A minibinder against a maleylpyruvate isomerase family enzyme

The target is a mycothiol-dependent enzyme of the maleylpyruvate isomerase family, from an Actinomycetes bacterium, and the chain shown may be one domain of it. The starting design is a minibinder of 73 residues.

Target sequence: MDTATYVMHVRNGGAAFADAVRGRFEIPVPSCPEWTVADLVAHTGRVHHTVAARVGAGTTDASAVTLAVPPAVDELQAWFESGVAELAATLAAADPAQPAWSWSGDLTAGFWQRRMAQETAVHRWDAENAIGLARPIDPELAADGVDELLMVFLPFDASNLTGEGQSIVFEPTDDDARWTVRITADGSKASRGAEVSPAATVRGTASELDLLLWGRRTLPDLDVEGDPGVAEGFLGALDLT

Starting design: VDLKDSSLKNSADRRLLRKARLQMFKMFDFSDFSEDSQEAVKLFEKIVDSYKAKNADAFHELRKEFEDLIAAM

Structure prediction before any mutation:
Amino acid sequence: MDTATYVMHVRNGGAAFADAVRGRFEIPVPSCPEWTVADLVAHTGRVHHTVAARVGAGTTDASAVTLAVPPAVDELQAWFESGVAELAATLAAADPAQPAWSWSGDLTAGFWQRRMAQETAVHRWDAENAIGLARPIDPELAADGVDELLMVFLPFDASNLTGEGQSIVFEPTDDDARWTVRITADGSKASRGAEVSPAATVRGTASELDLLLWGRRTLPDLDVEGDPGVAEGFLGALDLT
Amino acid sequence: VDLKDSSLKNSADRRLLRKARLQMFKMFDFSDFSEDSQEAVKLFEKIVDSYKAKNADAFHELRKEFEDLIAAM
């Protein structure tokens, strides 16, 4: 996806998040059970303000930016809304190749353009789910989110499941992208594309697959062909949240 | 656990660096920000620098400090 599309999702996802949380700060967030809506707003706004500063600084020096601090609860709504606007403007102005510090080793603004669109989309879903009005994540954005988890985050997972070479295909019903996870003695590795005759194929909308991988949905919510135990073993070993 | 195989030493250190990156992601996306969080960023950067410099003693010492800080958060 390009920068303009990521920025559009930050703006629209941030606006939808802001609408869902208005006047509802005391409600629990079922998908993040230790949080109230106020905690979700404070967290997401802190991430937005901090990333806006990191991309705006245009340097790989981590010390150039300090982490943002949320205001008092009565300022929290307006502060969140300003953070969305500042982040979207900063990401739109940034060349994806320009320097920006991150923990990931990808020290570019492009990393943050993608990461912020994905962070905002999942937390928008969390906010809407808290009020019983969750809408799916956009199919193209959600497919990009599945790709991000499998290709960027899975390699960092220290608790990688080991196995005998079994494979899982993730197959969206509303997007052409496919992924294969192979579980070997050396751990789990993902690749783009579907292999023929996997041990399991997990099917759903791109939104359902993205939310499954981020622990917001469970495998019974989706259609599984083959051995669901292989898919459950992989999902149970993920330690990303 | 004592991992003494020198043929896997850089592989083991690469896995420990990857773990630190994931711990930073989790802190960034799922924890309350505090003075400890800003100290964790500083320690993480020292871990990265020691890894790039192939300074194994510093890398393992900074990893221990980082693990203790994350555990206390």
């Amino acid at each position: 996806m390009d920068t303009a599309t990521y920025v559009m999702h930050v703006r629209n996802g941030g606006a939808a998040f802001a609408d869902a949380v208005r006047g509802r700060f005391e409600i629990p967030v079922p998908s993040c059970p230790e949080w109230t809506v106020a905690d979700l707003v404070a967290h997401t706004g802190r991430v937005h303000h901090t990333v806006a500063a990191r991309v705006g600084a245009g340097t790989t020096d981590a010390s150039a930016v300090t982490l943002a601090v949320p205001p008092a609860v009565d300022e929290l709504q307006a502060w969140f809304e300003s953070g969305v606007a500042e982040l979207a403007a900063t990401l739109a102005a940034a060349d994806p190749a320009q320097p920006a510090w991150s923990w990931s080793g990808d020290l570019t603004a492009g990393f943050w353009q993608r990461r912020m669109a994905q962070e905002t989309a999942v937390h928008r879903w969390d906010a809407e789910n808290a009020i019983g009005l969750a809408r799916p994540i956009d199919p193209e954005l959600a497919a990009d989110g599945v790709d991000e988890l499998l290709m960027v985050f899975l390699p960092f997972d220290a608790s990688n499941l080991t196995g005998e070479g079994q494979s899982i295909v993730f197959e969206p019903t509303d997007d052409d992208a496919r992924w294969t996870v192979r579980i070997t003695a050396d751990g789990s590795k993902a690749s783009r594309g579907a292999e023929v005759s996997p041990a399991a194929t997990v099917r759903g909308t791109a939104s359902e697959l993205d939310l499954l991988l981020w622990g917001r949905r469970t495998l019974p919510d989706l259609d599984v062909e083959g051995d669901p135990g292989v898919a459950e073993g992989f999902l149970g070993a993920l330690d990303l949240t | 656990v004592d991992l003494k195989d020198s043929s896997l030493k850089n592989s083991a250190d690469r896995r420990l660096l990857r773990k630190a990156r994931l711990q930073m992601f989790k802190m960034f996306d799922f924890s309350d920000f505090s003075e400890d969080s800003q100290e964790a960023v500083k320690l993480f950067e020292k871990i990265v620098d020691s890894y790039k410099a192939k300074n194994a003693d510093a890398f393992h010492e900074l990893r221990k400090e980082f693990e203790d800080l994350i555990a206390a958060m």

The binder meets the target with two helices and the loop between them. Its first helix, which includes Arg18, Arg21, Leu22, Phe25 and Phe28, lies along a largely aromatic and aliphatic surface formed by the target's Phe156, Trp103, Phe153, Trp214 and Trp112. The connecting loop passes the target's Arg46, and the second helix brings Val41, Phe44 and Glu45 against the target's Trp101.

All structures and effects on binding here are a prediction model's estimates, presumably sensible but never measured. Each mutant is made from, and compared with, the best design so far, called the working design.

For F25P the predicted effect is strongly negative. Phe25, in the binder's first helix, rests against the target's Trp103, Phe153 and Trp214, and the mutant cannot be placed on the target with confidence. Proline removes the aromatic ring and lacks the backbone NH that a helix needs, so both packing and helix shape may suffer.

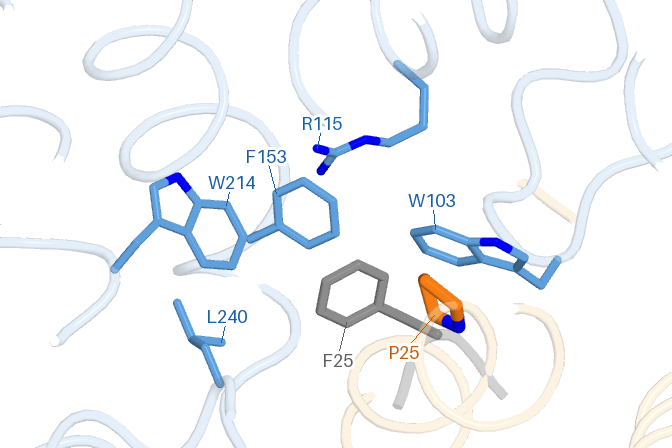
F25P, laid onto the earlier design's pose, near the target's Trp103, Phe153 and Trp214, with the old side chain gray, the new one orange and target residues blue. Throughout, dashed lines are the polar contacts of just the one model drawn; some don't hold up in repeat predictions, and the text doesn't count them.

R21E comes out far behind in the prediction. The binder's Arg21 hydrogen bonds to the backbone of the target's Trp103 and lies against Trp103, Ser104 and Phe156. With glutamate, no reliable pose emerges. A shorter, negative side chain cannot donate that hydrogen bond, which may account for the loss.

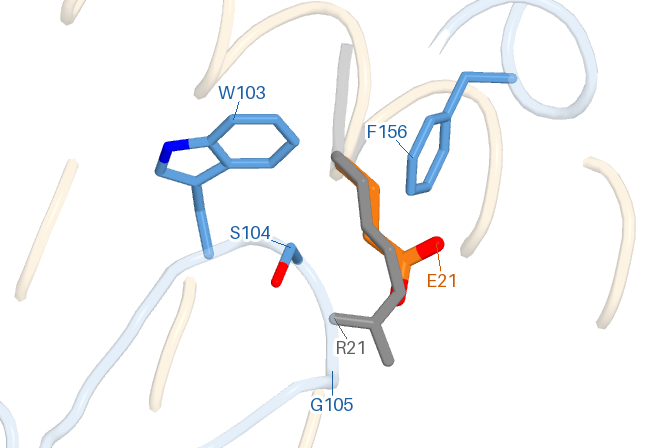
R21E beside the target's Trp103, Ser104 and Phe156.

F44L is computed to be highly unfavorable. Phe44, on the binder's second helix, contacts the target's loop residues Trp101 and Trp103, and the leucine mutant's placement is uncertain. Leucine is still hydrophobic, so the inference is that these tryptophans need a broad, flat partner.

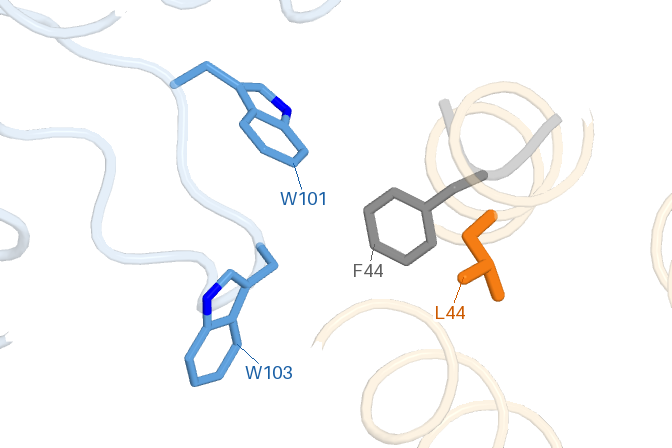
F44L next to the target's Trp101 and Trp103.

R21F falls far behind in the prediction, and its position on the target is unresolved. A phenyl ring might seem suited to the target's Trp103 and Phe156, but it has neither arginine's flexibility nor its ability to hydrogen bond to the Trp103 backbone. Avoiding a negative charge is apparently not enough.

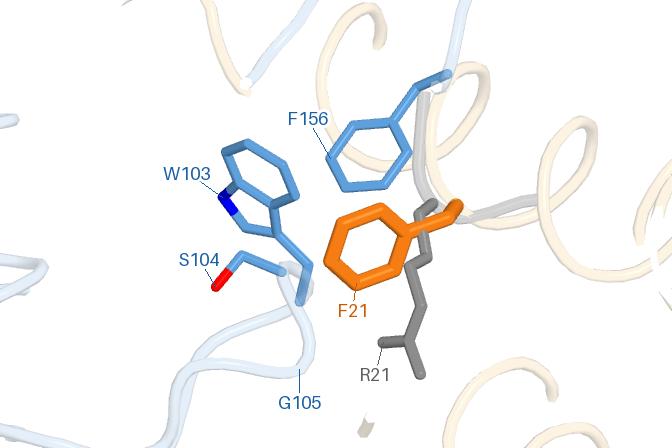
R21F, overlaid on the earlier design's pose, with the target's Trp103, Ser104 and Phe156.

The predicted effect of R21L is also sharply negative, again without a dependable pose. Leucine suits a helix and can imitate arginine's hydrocarbon stem, but not its polar tip. Glutamate, phenylalanine and leucine all lack the long reach, positive charge and hydrogen bond donors of arginine, so some combination of these probably matters here.

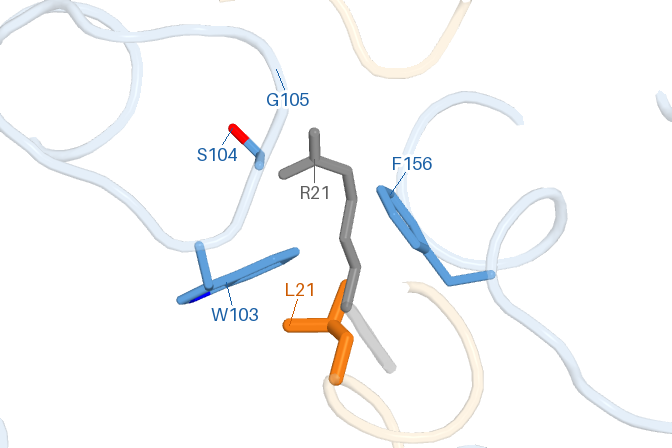
R21L near the target's Trp103, Ser104 and Phe156.

F28I comes out about level in the prediction. The binder's Phe28 sits against the target's Val47, Thr50, Val51 and Trp112. Isoleucine gives up those contacts, touching Trp103 instead and making a backbone hydrogen bond to Arg46. The new contacts may offset the old ones, but with no gain the working design keeps phenylalanine.

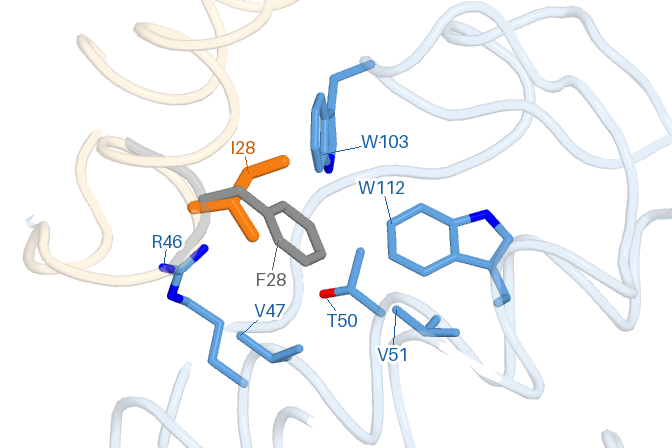
F28I among the target's Arg46, Val47, Thr50, Val51, Trp103 and Trp112.

F25L is computed to be very unfavorable, and the model cannot settle on a bound arrangement. Unlike proline, leucine is at home in a helix, so backbone distortion alone is unlikely to explain the sensitivity of this position. The target's Trp103, Phe153 and Trp214 seem to need the size and shape of a ring.

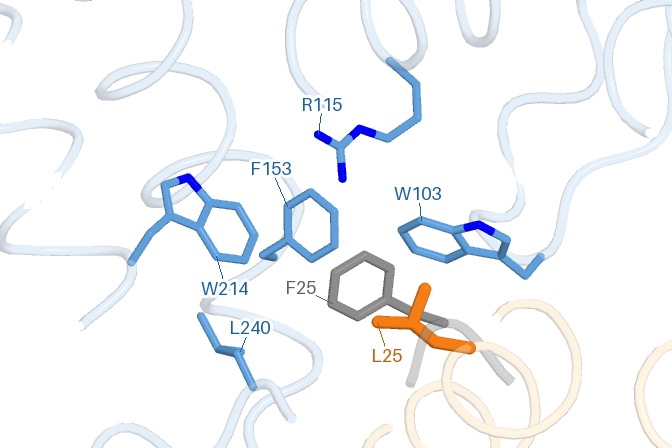
F25L facing the target's Trp103, Phe153 and Trp214.

With L22N, the predicted effect is heavily negative. The binder's Leu22 lies against the target's Phe156 and Leu240, whereas the mutant has no trustworthy pose. Asparagine is polar and a weaker helix former, and probably makes a poor neighbor for these nonpolar side chains.

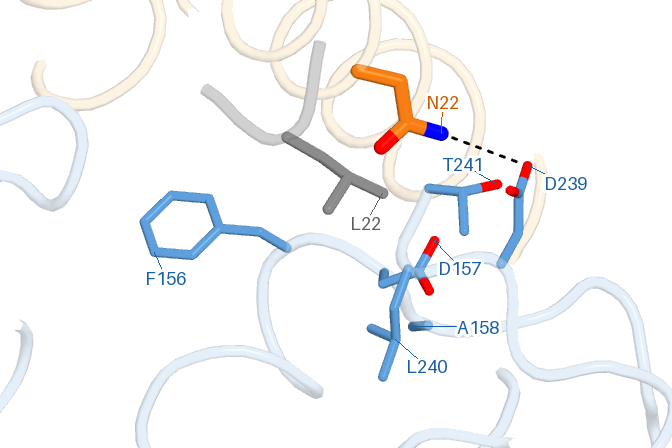
L22N with the target's Phe156, Asp157 and Leu240.

L22F comes out behind in the prediction, though by less than the asparagine mutant, and its pose too is uncertain. Phenylalanine restores nonpolar character but is larger and more rigid than leucine. Together the two substitutions suggest that the space by the target's Phe156 and Leu240 selects for both hydrophobicity and moderate size.

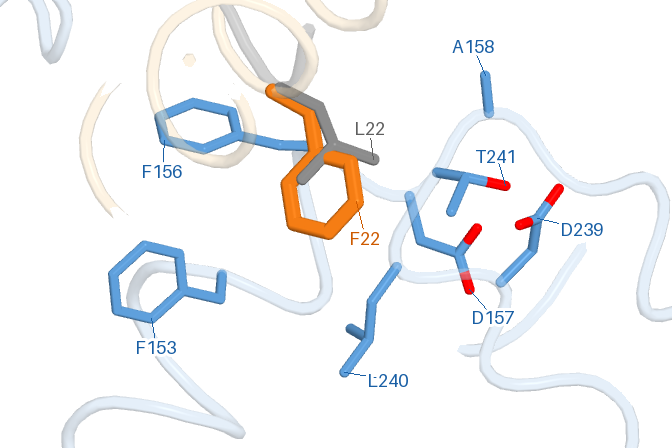
L22F near the target's Phe153, Phe156 and Leu240.

R18Q is computed to be strongly favorable. Arginine and glutamine at this first-helix position both rest on the target's Phe156, and the only contact change noted elsewhere is that the binder's Lys26 leaves the target's Leu240. The contacts do not explain the gain. Removing a charge from a helix rich in arginine and lysine may help, but that is conjecture. This mutant becomes the working design, and Gln18 is carried forward.

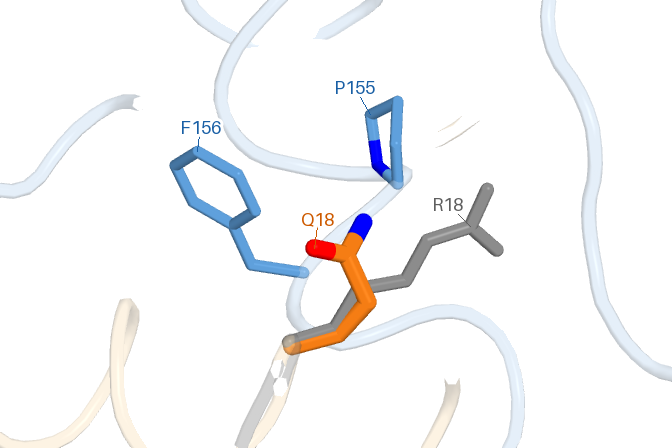
R18Q beside the target's Pro155 and Phe156.

For F30W the predicted effect is roughly neutral. Phe30, at the end of the binder's first helix, touches the target's Thr241. Tryptophan keeps that contact and extends to Cys32 and Trp35, while the binder's Arg21 and Phe28 gain packing against the target's Trp103. There is evidently room for a larger ring, but extra contact brings no clear benefit, and the substitution is not kept.

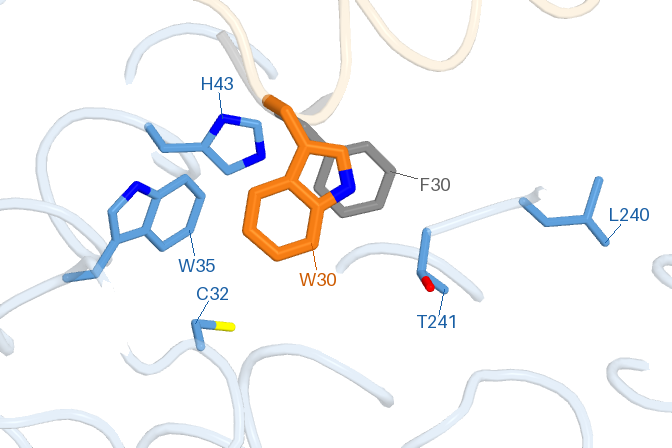
F30W with the target's Cys32, Trp35 and Thr241.

F25I lands far behind the working design in the prediction. Isoleucine still reaches the target's Trp103 and Phe153, but it exchanges Trp214 for Phe156, and the binder's Phe28 loses touch with the target's Leu67. As with proline and leucine, the likely cause is that a smaller, nonaromatic side chain cannot fill the space phenylalanine occupies.

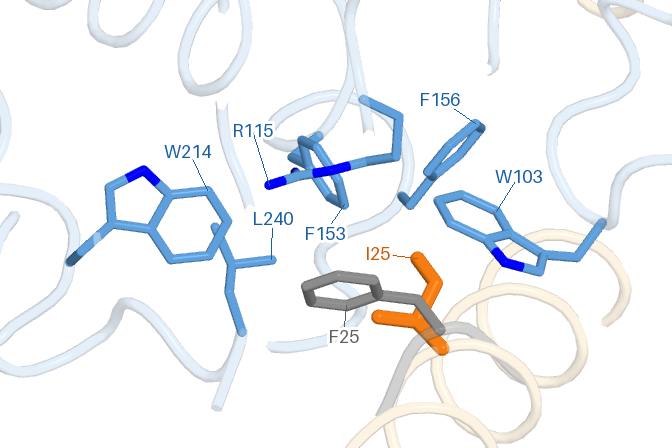
F25I among the target's Trp103, Phe153, Phe156 and Trp214.

D29Q is computed to make little difference. The binder's Asp29 makes a backbone hydrogen bond to the target's His43 but sits close to the like charge of Glu119. Glutamine preserves the backbone bond, lies against His43 and hydrogen bonds to Glu119. The chemistry looks more comfortable, yet the outcome suggests that the repulsion costs little or that something offsets its relief. Asp29 stays.

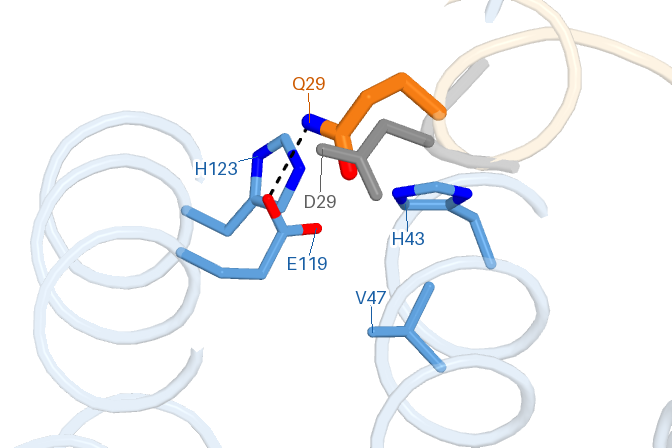
D29Q near the target's His43 and Glu119.

The predicted effect of E45M is negative. Glu45, on the binder's second helix, lies against the target's Ala62 and Trp101 and hydrogen bonds to the latter. Methionine retains the packing but loses the hydrogen bond. That bond is the likeliest reason for the difference, since a tryptophan offers an NH donor as well as a nonpolar face.

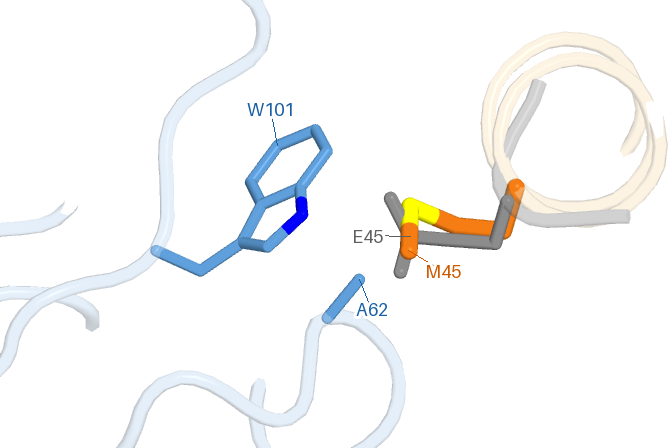
E45M next to the target's Ala62 and Trp101.

K26R comes out about even in the prediction. The binder's Lys26 forms a salt bridge with the target's Asp239, packs against it and hydrogen bonds to its backbone. Arginine keeps only the salt bridge, while the binder's Arg21 gains contact with the target's Trp103. Either positive side chain appears to serve, and lysine remains in the working design.

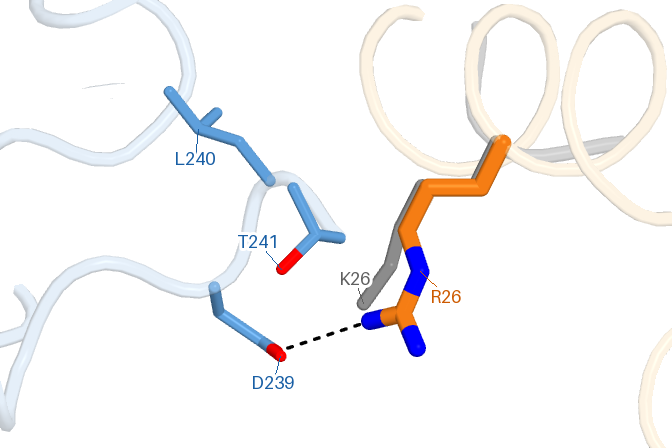
K26R beside the target's Asp239, Leu240 and Thr241.

D32H leaves the prediction essentially unchanged. Asp32, in the binder's connecting loop, only grazes the target's Arg46. Histidine hydrogen bonds to the target's Trp35 and rests against Trp35 and Asp39. These added contacts, perhaps because they come from a peripheral loop position, yield no clear advantage, and the substitution is not adopted.

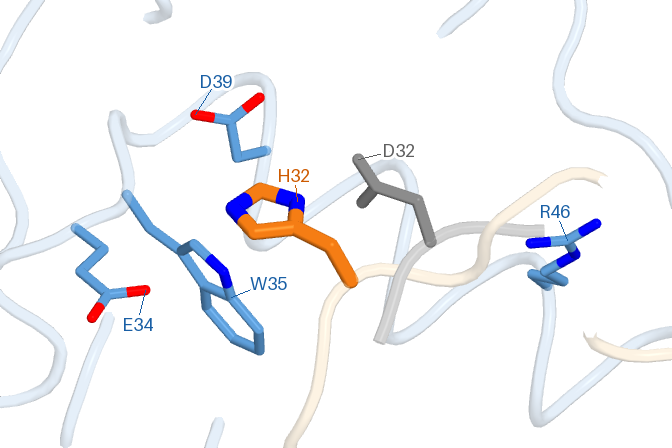
D32H with the target's Trp35, Asp39 and Arg46.

F30Y comes out ahead in the prediction. Tyrosine keeps phenylalanine's contact with the target's Thr241, adds Trp35 and His123, and hydrogen bonds to Arg216. Elsewhere, the binder's Lys26 regains the target's Leu240, and the binder's Phe33 trades Leu67 for Ala42 and His43. Tryptophan also added packing here without a clear gain, so the hydroxyl's bond to Arg216 is a plausible source of the benefit, although the neighboring shifts may contribute. Tyr30 joins the working design.

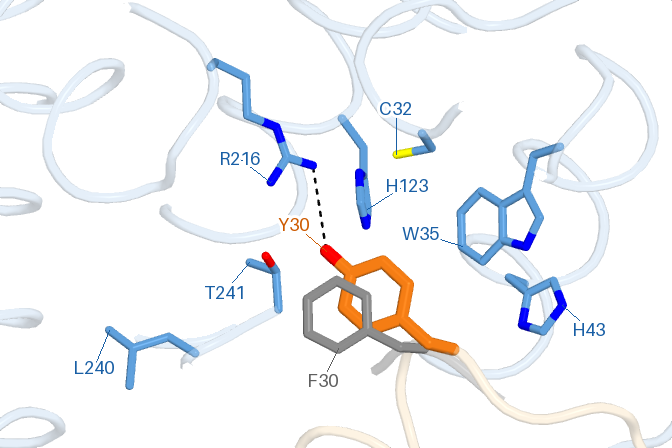
F30Y among the target's Trp35, His123, Arg216 and Thr241.

The best design overall is R18Q/F30Y. It comes out far ahead of the starting design in the prediction, and its interface is modelled with confidence.

Final design: VDLKDSSLKNSADRRLLQKARLQMFKMFDYSDFSEDSQEAVKLFEKIVDSYKAKNADAFHELRKEFEDLIAAM

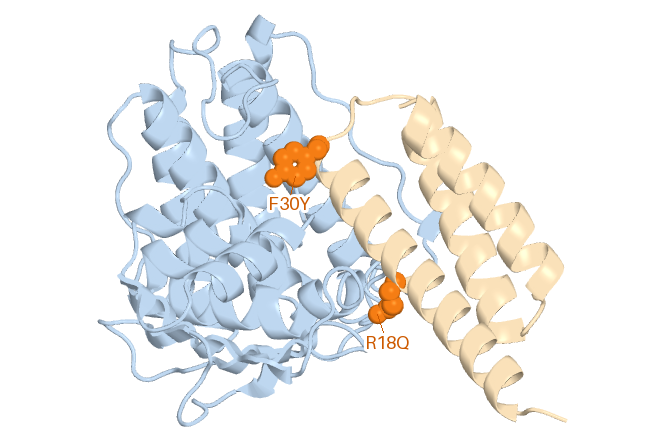
The whole final complex, with the target pale blue, the binder pale orange and the side chains that differ from the start as orange spheres.

The predictions favor a binder that meets this target's aromatic surface with closely fitting side chains. The interface appears to rest on Phe25 against the target's Trp103, Phe153 and Trp214, on Phe44 against Trp101 and Trp103, and on Arg21, which hydrogen bonds to the Trp103 backbone. Binder position 22 does best with a medium-sized hydrophobic residue, leucine, which in the final model lies against the target's Leu240 and Asp157.

Around this core, the predictions favor glutamine over arginine at binder position 18, tyrosine at 30 within reach of the target's Arg216, and glutamate at 45 to accept a hydrogen bond from the target's Trp101. Binder position 26 takes either lysine or arginine opposite the target's Asp239, and positions 28, 29 and 32 each tolerate the one alternative tried.

The substitutions to avoid, by these predictions, are aliphatic residues in place of the binder's rings at 25 and 44, proline at 25, acidic or nonpolar residues at 21, polar or bulky ones at 22, and a nonpolar replacement at 45. Added contacts alone are a poor guide, since several mutants gain them with no computed advantage.